# Tuning a minibinder against a polymer-forming cytoskeletal protein

The target, a polymer-forming cytoskeletal protein from Pseudomonadota: MSIDGYFDINIKTPLGEKFATLHLISAGNDLTGEFITTKATFPINGSIDGNQITFTTQISISMGEINAQISGEVTEEGFSGEAKVLFGKLPIQGTRKPQI

The starting minibinder: NLLAEAESIIKVLERILRANGVDVEGIPPAEEKDPTHFSLEDALAFVIGRGLARRVESGEISIEGYSPKDIEFLIKLLKKMKSILRKLEKRANQ

In silico complex, binder last:
């Protein structure tokens, strides 16, 4: 099972579900890629341990940049994990997009 | 009750600004581009504001690098959130 690919992400927040796309690119134990929203694309950097991943991204919003640390498990079906943003945690679920 | 929680968070953040010598009177809500929808930015502001308010209420001193300007902006976004919530509640009661 490959870590690499595109995932349709659902983020549960107190103000409702928010959607994004996650693009994962592996190189050994190093993880790069993109966190893609409707407004912008943010690079990710992190690490891989088997099917477990941990990465960070800086999300630019009107008040500046917010650091998000995302961790979870990648499977053939998708991704399951959480985002840590300052003092909060937000559940994240994702479905792997078909590869061509 | 998201509206009541937003009001509580704003009061705590205003207290922080007053303690830093910032006049909180007249801080407007952020502009609404879509008055019926919450953005990811709105959700993040709420989560951050909630967490910061809880630390202050528990007696923690650290604001973790948020400036008075950042706190003022959180207040603007929370006031925008309140406006949207009130509009949604009004529509639900019609």

The site combines strands and loops. The binder's helix 2 runs from target K18, I61 and I66 to the loops carrying target P14, L15 and F87, while helix 3 meets target S62 and M63. All structures and effects here come from computation, not experiment.

Each mutant is built on and compared with the parent, the best design so far.

## 1. L40P/R50E

In this binder, L40P/R50E is predicted to reduce binding sharply. In the parent's helix 2, L40 rests against target K18 and R50 against target P14, but the mutant cannot be placed reliably. Lost packing, proline's rigid backbone or the charge reversal could be responsible.

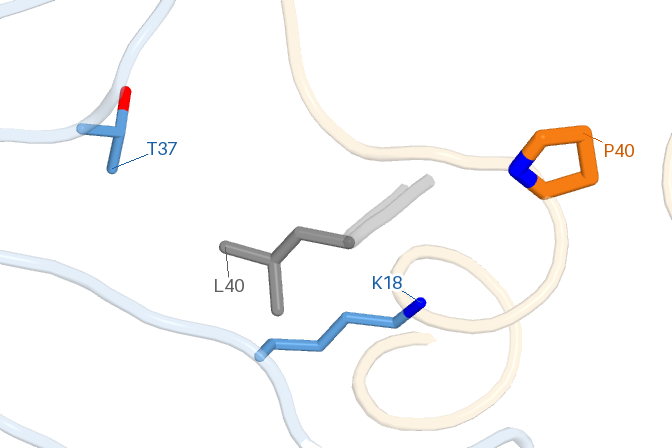
L40P overlaid on the parent's pose near target K18 and T37, with the old side chain gray, the new one orange and target residues blue. Here and below, any dashes link polar atoms that lie close in one sampled model; the description keeps to bonds found in a majority of the models.

## 2. L44A/F73L

For L44A/F73L, the model expects binding to fall. In helix 2, L44 lies against target I66, which alanine hardly reaches. In helix 3, L73 keeps phenylalanine's contacts with target S62 and M63. Lost hydrophobic packing at 44 is a plausible cause, though neither mutation is tested alone.

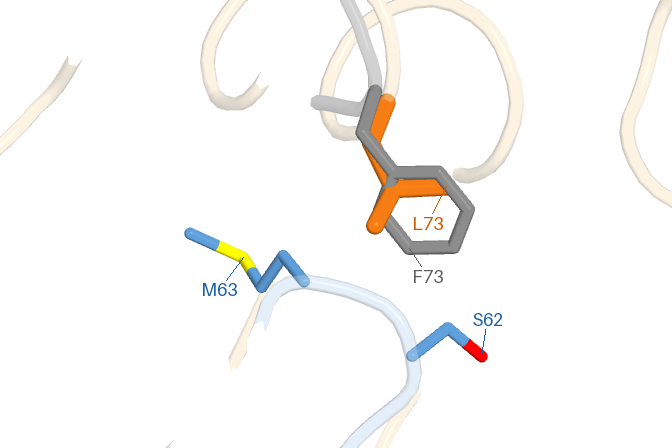
F73L with target S62 and M63.

## 3. A45V/F73M

The binder bearing A45V/F73M is predicted to stick better than the parent, and replaces it. In helix 2, V45 grazes target I61, where alanine had no steady contact. Flexible M73 keeps target M63 but leaves S62. Binder L40 gains target F35 and binder I48 gains target F87, while binder M81 slips from target L15. The pair may seat helix 2 more snugly.

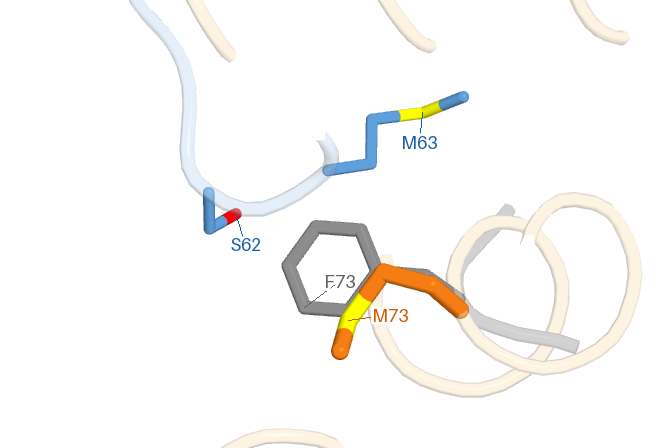
F73M with target S62 and M63.

## 4. L40F/M73Q

L40F/M73Q is expected to lower affinity. F40 keeps leucine's contacts with target I11, K18 and F35 and adds T37, while polar Q73 still meets target M63. Binder V47 gains target G88 and L90, but binder A43 and L44 lose target L15 and I66, respectively. The ring may shift helix 2, or glutamine may suit its oily neighbor less well.

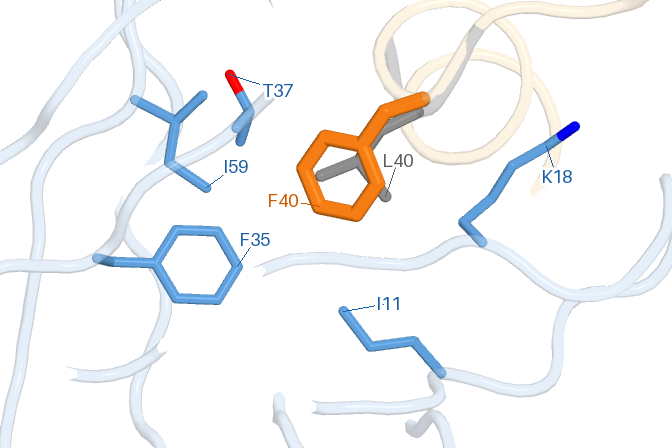
L40F with target I11, K18, F35, T37 and I59.

## 5. L2N/F38H

With L2N/F38H, the predicted verdict is weaker binding. N2, in helix 1, adds a hydrogen bond to the backbone of target P14. H38, in a loop, adds one to target K18 alongside the existing backbone bond. Both still touch target L15. Polar groups must shed water to form such bonds, which may cancel the benefit.

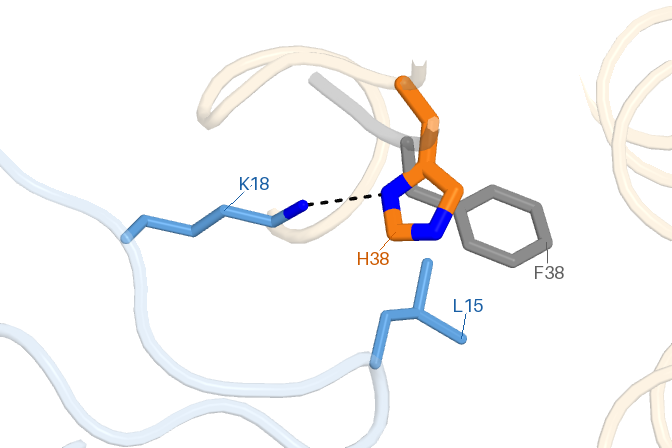
F38H with target L15 and K18.

## 6. R55E/M81D

In this binder, R55E/M81D leaves predicted binding about the same, so the parent stays. E55, in helix 2, leans on target F87 as arginine does, and D81, in helix 3, only brushes target L15, like methionine. Other contacts with target F87 and M63 change hands. Neither original side chain appears essential.

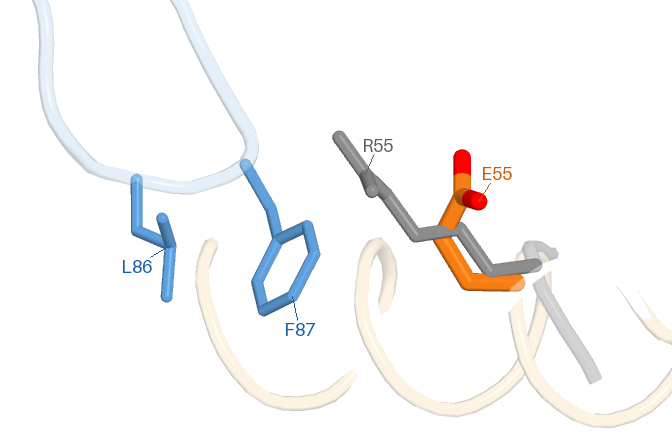
R55E with target L86 and F87.

## 7. F38L/K76R

For F38L/K76R, the model expects binding to rise, making this the new parent. L38 keeps the contact with target L15 and the backbone hydrogen bond to target K18. Position 76, in helix 3, has no steady contact before or after. Binder E41 gains a hydrogen bond to target T37 and binder V47 reaches target G88, though binder I48 leaves target F87. The benefit may come from a subtle repositioning.

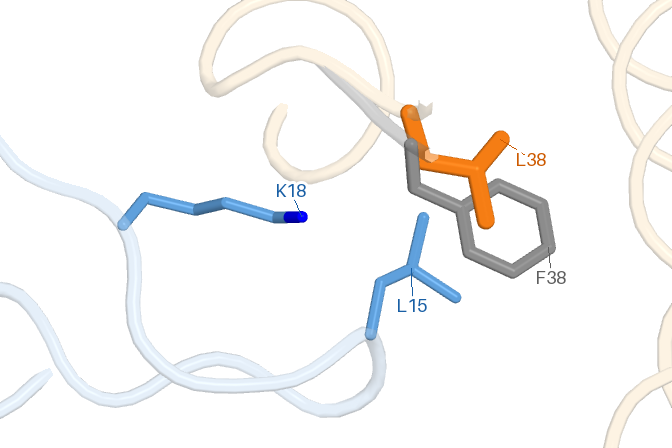
F38L with target L15 and K18.

## 8. F46I/M73R

The binder bearing F46I/M73R is predicted to stick less well than the parent. In helix 2, F46 covers target P14 and L15, whereas isoleucine reaches only P14. R73 stays against target M63 and hydrogen-bonds to its backbone, while binder A43 loses target K18. Reduced hydrophobic cover or the new charge may outweigh that bond.

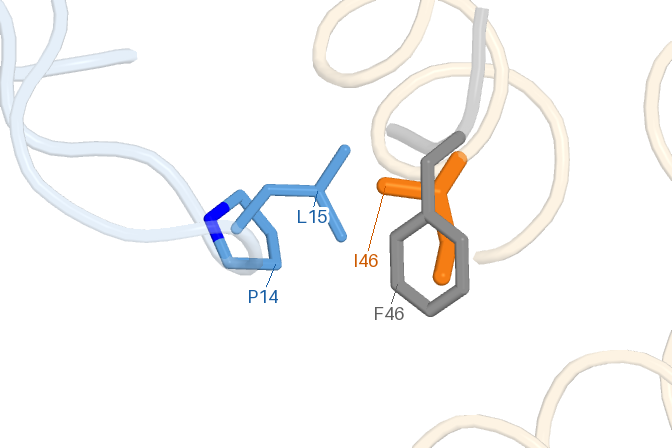
F46I with target P14 and L15.

## 9. L2W/L38W

L2W/L38W is expected to lower affinity greatly. Both tryptophans keep the leucines' contact with target L15, and the backbone bond to target K18 survives, but binder E41 loses its bond to target T37. Crowding around target L15 is possible, though the contacts do not explain so large a drop.

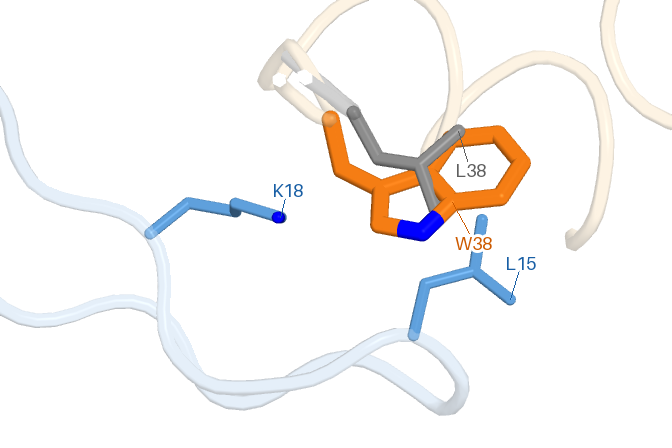
L38W with target L15 and K18.

## 10. S39V/L52G

With S39V/L52G, the predicted verdict is far weaker binding. In the parent, S39 skims target K18 and K39 from just before helix 2, and L52 sits against target F87. The mutant finds no dependable binding position. Valine cannot cap a helix as serine can, and glycine both removes packing and loosens helices, so either could be at fault.

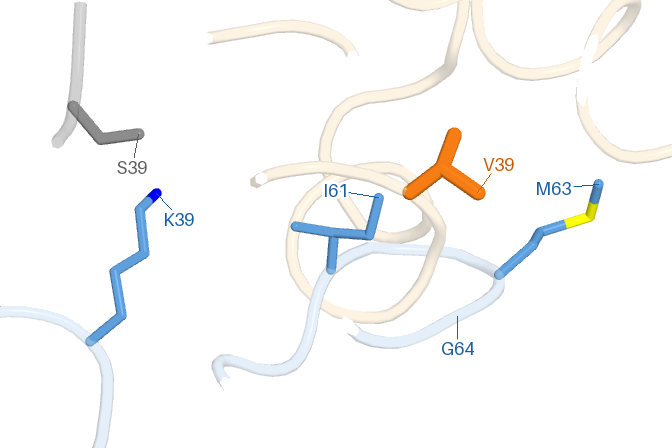
S39V overlaid on the parent's pose near target K39, I61, M63 and G64.

## 11. L2Y/F46Y

In this binder, L2Y/F46Y reduces predicted binding. Y2 keeps target L15 and adds a hydrogen bond to the backbone of target P14. Y46 covers both residues, just as phenylalanine does. The contacts reveal no clear cause, though hydroxyl groups may be costly beside this nonpolar loop.

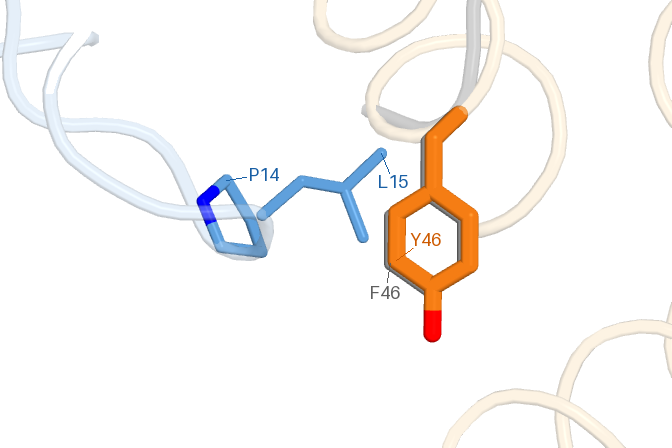
F46Y with target P14 and L15.

## 12. E41N/F46R

For E41N/F46R, the model expects binding to fall steeply. In the parent's helix 2, E41 hydrogen-bonds to target T37 and lies along target I59 and I61, while F46 covers target P14 and L15. The mutant has no trustworthy pose. Asparagine may be too short, and arginine brings charge to a hydrophobic patch.

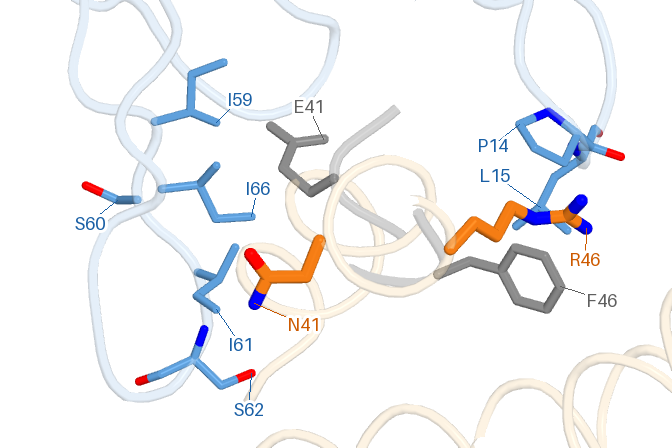
E41N/F46R overlaid on the parent's pose near target P14, L15, I59, I61, S62 and I66.

## 13. Y66F

The binder bearing Y66F is predicted to stick far better than the parent, and takes its place. Removing the hydroxyl from this loop residue ends its contact with target L86, and F66 has no steady target partner. However, binder V45 and R76 now meet target M63, and binder I61 meets target F87, while binder E41 loses its bond to target T37. The effect seems indirect, perhaps letting the binder settle onto these hydrophobic loops.

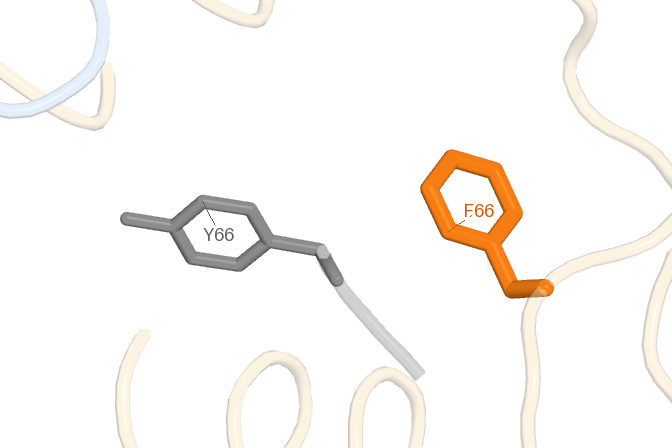
Y66F, with the old binder overlaid on the new pose and no target residue close enough to draw.

## 14. L2M/V47Y

L2M/V47Y is expected to lower affinity. M2 keeps target L15 but loses P14. In helix 2, Y47 retains valine's contacts with target P14, G88 and L90, adds V85 and hydrogen-bonds to the backbone of target K89. The ring may be too bulky here despite its extra contacts, though it is not tested alone.

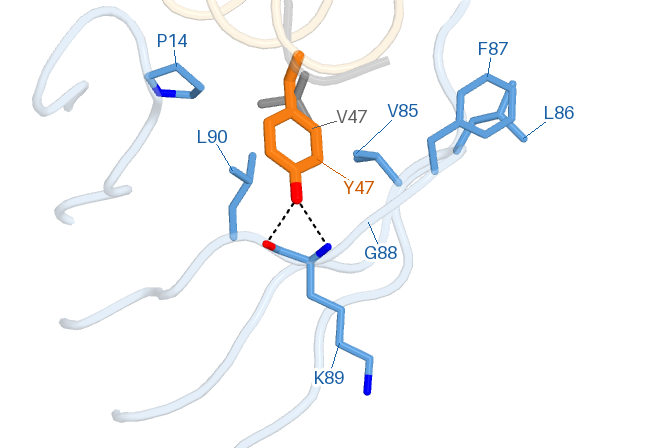
V47Y with target P14, V85, G88, K89 and L90.

## 15. L2G

With L2G, the predicted verdict is little change, and the parent stays. Glycine gives up leucine's contacts with target P14 and L15, while binder L88 moves against target L15. The side chain at 2 thus looks dispensable. Earlier setbacks involving this position may reflect the accompanying mutations, or the cost of an ill-fitting replacement.

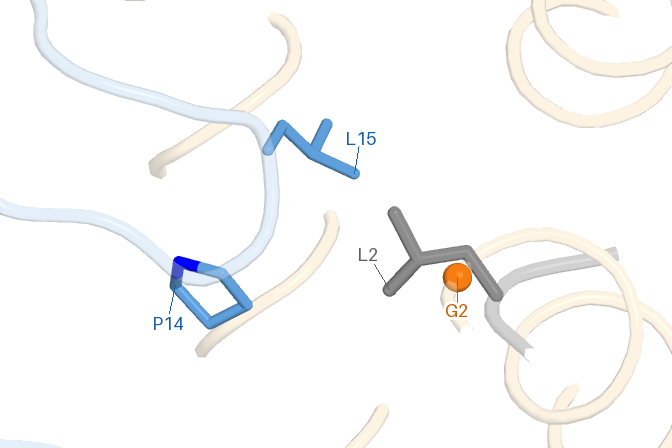
L2G with target P14 and L15.

## 16. G26K

In this binder, G26K is predicted to reduce binding. This loop position has no steady target contact with either residue. Binder S39 and E41 gain target K39, and E41 regains its bond to target T37, but binder V45 loses target M63 and binder I61 loses target F87. Replacing a flexible glycine may reshape the loop, undoing packing that arrived with Y66F.

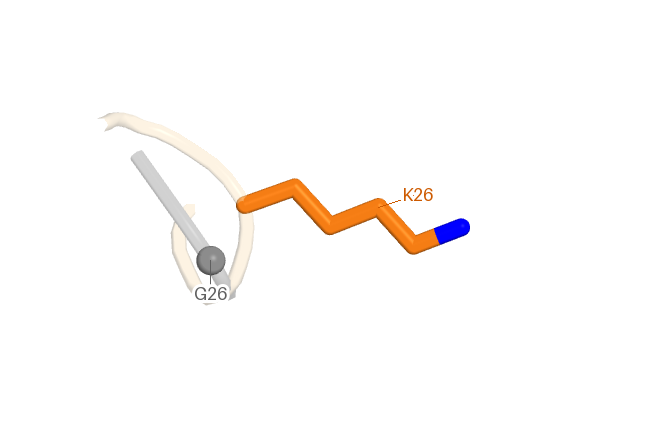
G26K, with no target residue close enough to draw.

## 17. E41Q/L77A

For E41Q/L77A, the model expects binding to fall. Q41 keeps target I61, adds K39 and I59, and hydrogen-bonds to T37. In helix 3, A77 gives up leucine's hold on target M63 and merely grazes S62. Binder R76 also leaves target M63, and binder V47 leaves target G88 and L90. These losses probably outweigh the gains.

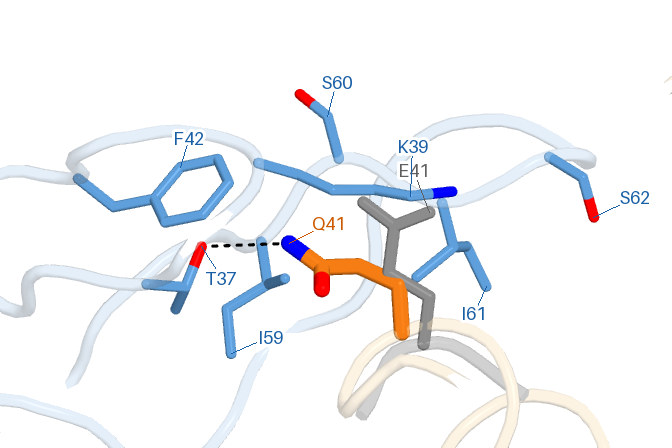
E41Q with target T37, K39, I59, I61 and S62.

## 18. I48E

The binder bearing I48E is predicted to stick less well than the parent. In helix 2, I48 rests against target I66. Glutamate instead lies along target V85, L86 and F87, hydrogen-bonding to the backbone of the latter two. Binder V45 and L77 lose target M63, although binder K80 gains it. The bonds apparently cannot repay lost packing and a charge among nonpolar residues.

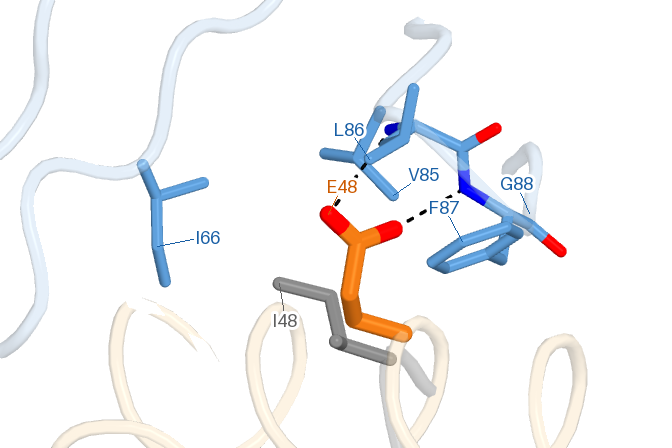
I48E with target I66, V85, L86 and F87.

## 19. S39D/L52M

S39D/L52M is expected to leave affinity about the same, so the parent stays. Where serine only skims target K18, D39 forms a salt bridge with target K39. M52 preserves leucine's contact with target F87. Unlike S39V/L52G, this pair retains a potential helix cap and a hydrophobic side chain, which may explain the tolerance.

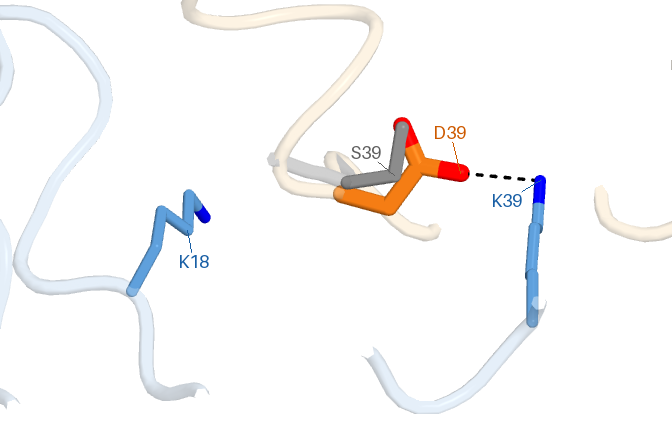
S39D with target K18 and K39.

## The resulting design

The best design is mutant 13, which carries F38L/A45V/Y66F/F73M/K76R. It has a confidently modelled interface and is predicted to bind far better than the starting binder.

Its sequence: NLLAEAESIIKVLERILRANGVDVEGIPPAEEKDPTHLSLEDALVFVIGRGLARRVESGEISIEGFSPKDIEMLIRLLKKMKSILRKLEKRANQ

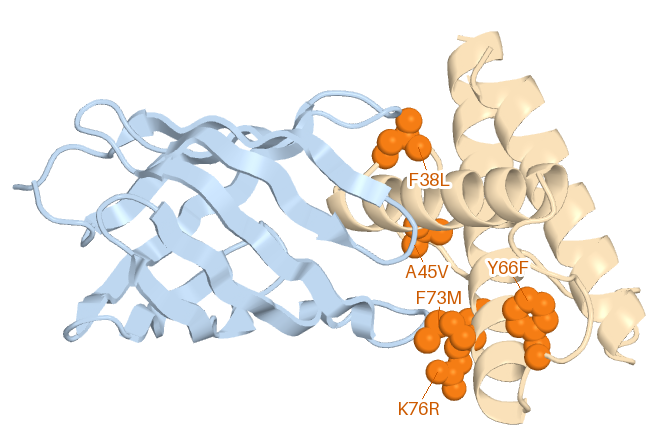
The final complex, with the target pale blue, the binder pale orange and side chains that differ from the start as orange spheres.

## What this target wants

The predictions favor a largely hydrophobic face on binder helix 2. L40 meets target I11, K18 and F35, while L44 and I48 supply aliphatic packing against target I66. Small A43, aromatic F46 and compact V47 fit around target T13 to L15, with V47 also reaching target G88 and L90. Of these positions, only 48 is tested alone.

They also favor nonpolar cover for target M63, from binder V45 and L77 with help from R76, and for target F87, from binder I61 and leucine or methionine at 52. In the binder's loops, phenylalanine is strongly preferred to tyrosine at 66, and glycine to lysine at 26. Leucine at 38, whose backbone bonds to target K18, and methionine at 73 each arrive in a favorable pair. Positions 2, 55 and 81 tolerate at least some change.

The predictions argue against charge at 48 and, less certainly, against polar residues at 46, bulky rings at 38, 40 and 47, proline or glycine in helix 2, and trimming L44 or L77. Above all, they favor preserving hydrophobic fit, since no mutant whose new side chain adds a hydrogen bond or salt bridge to the target is predicted to outdo its parent.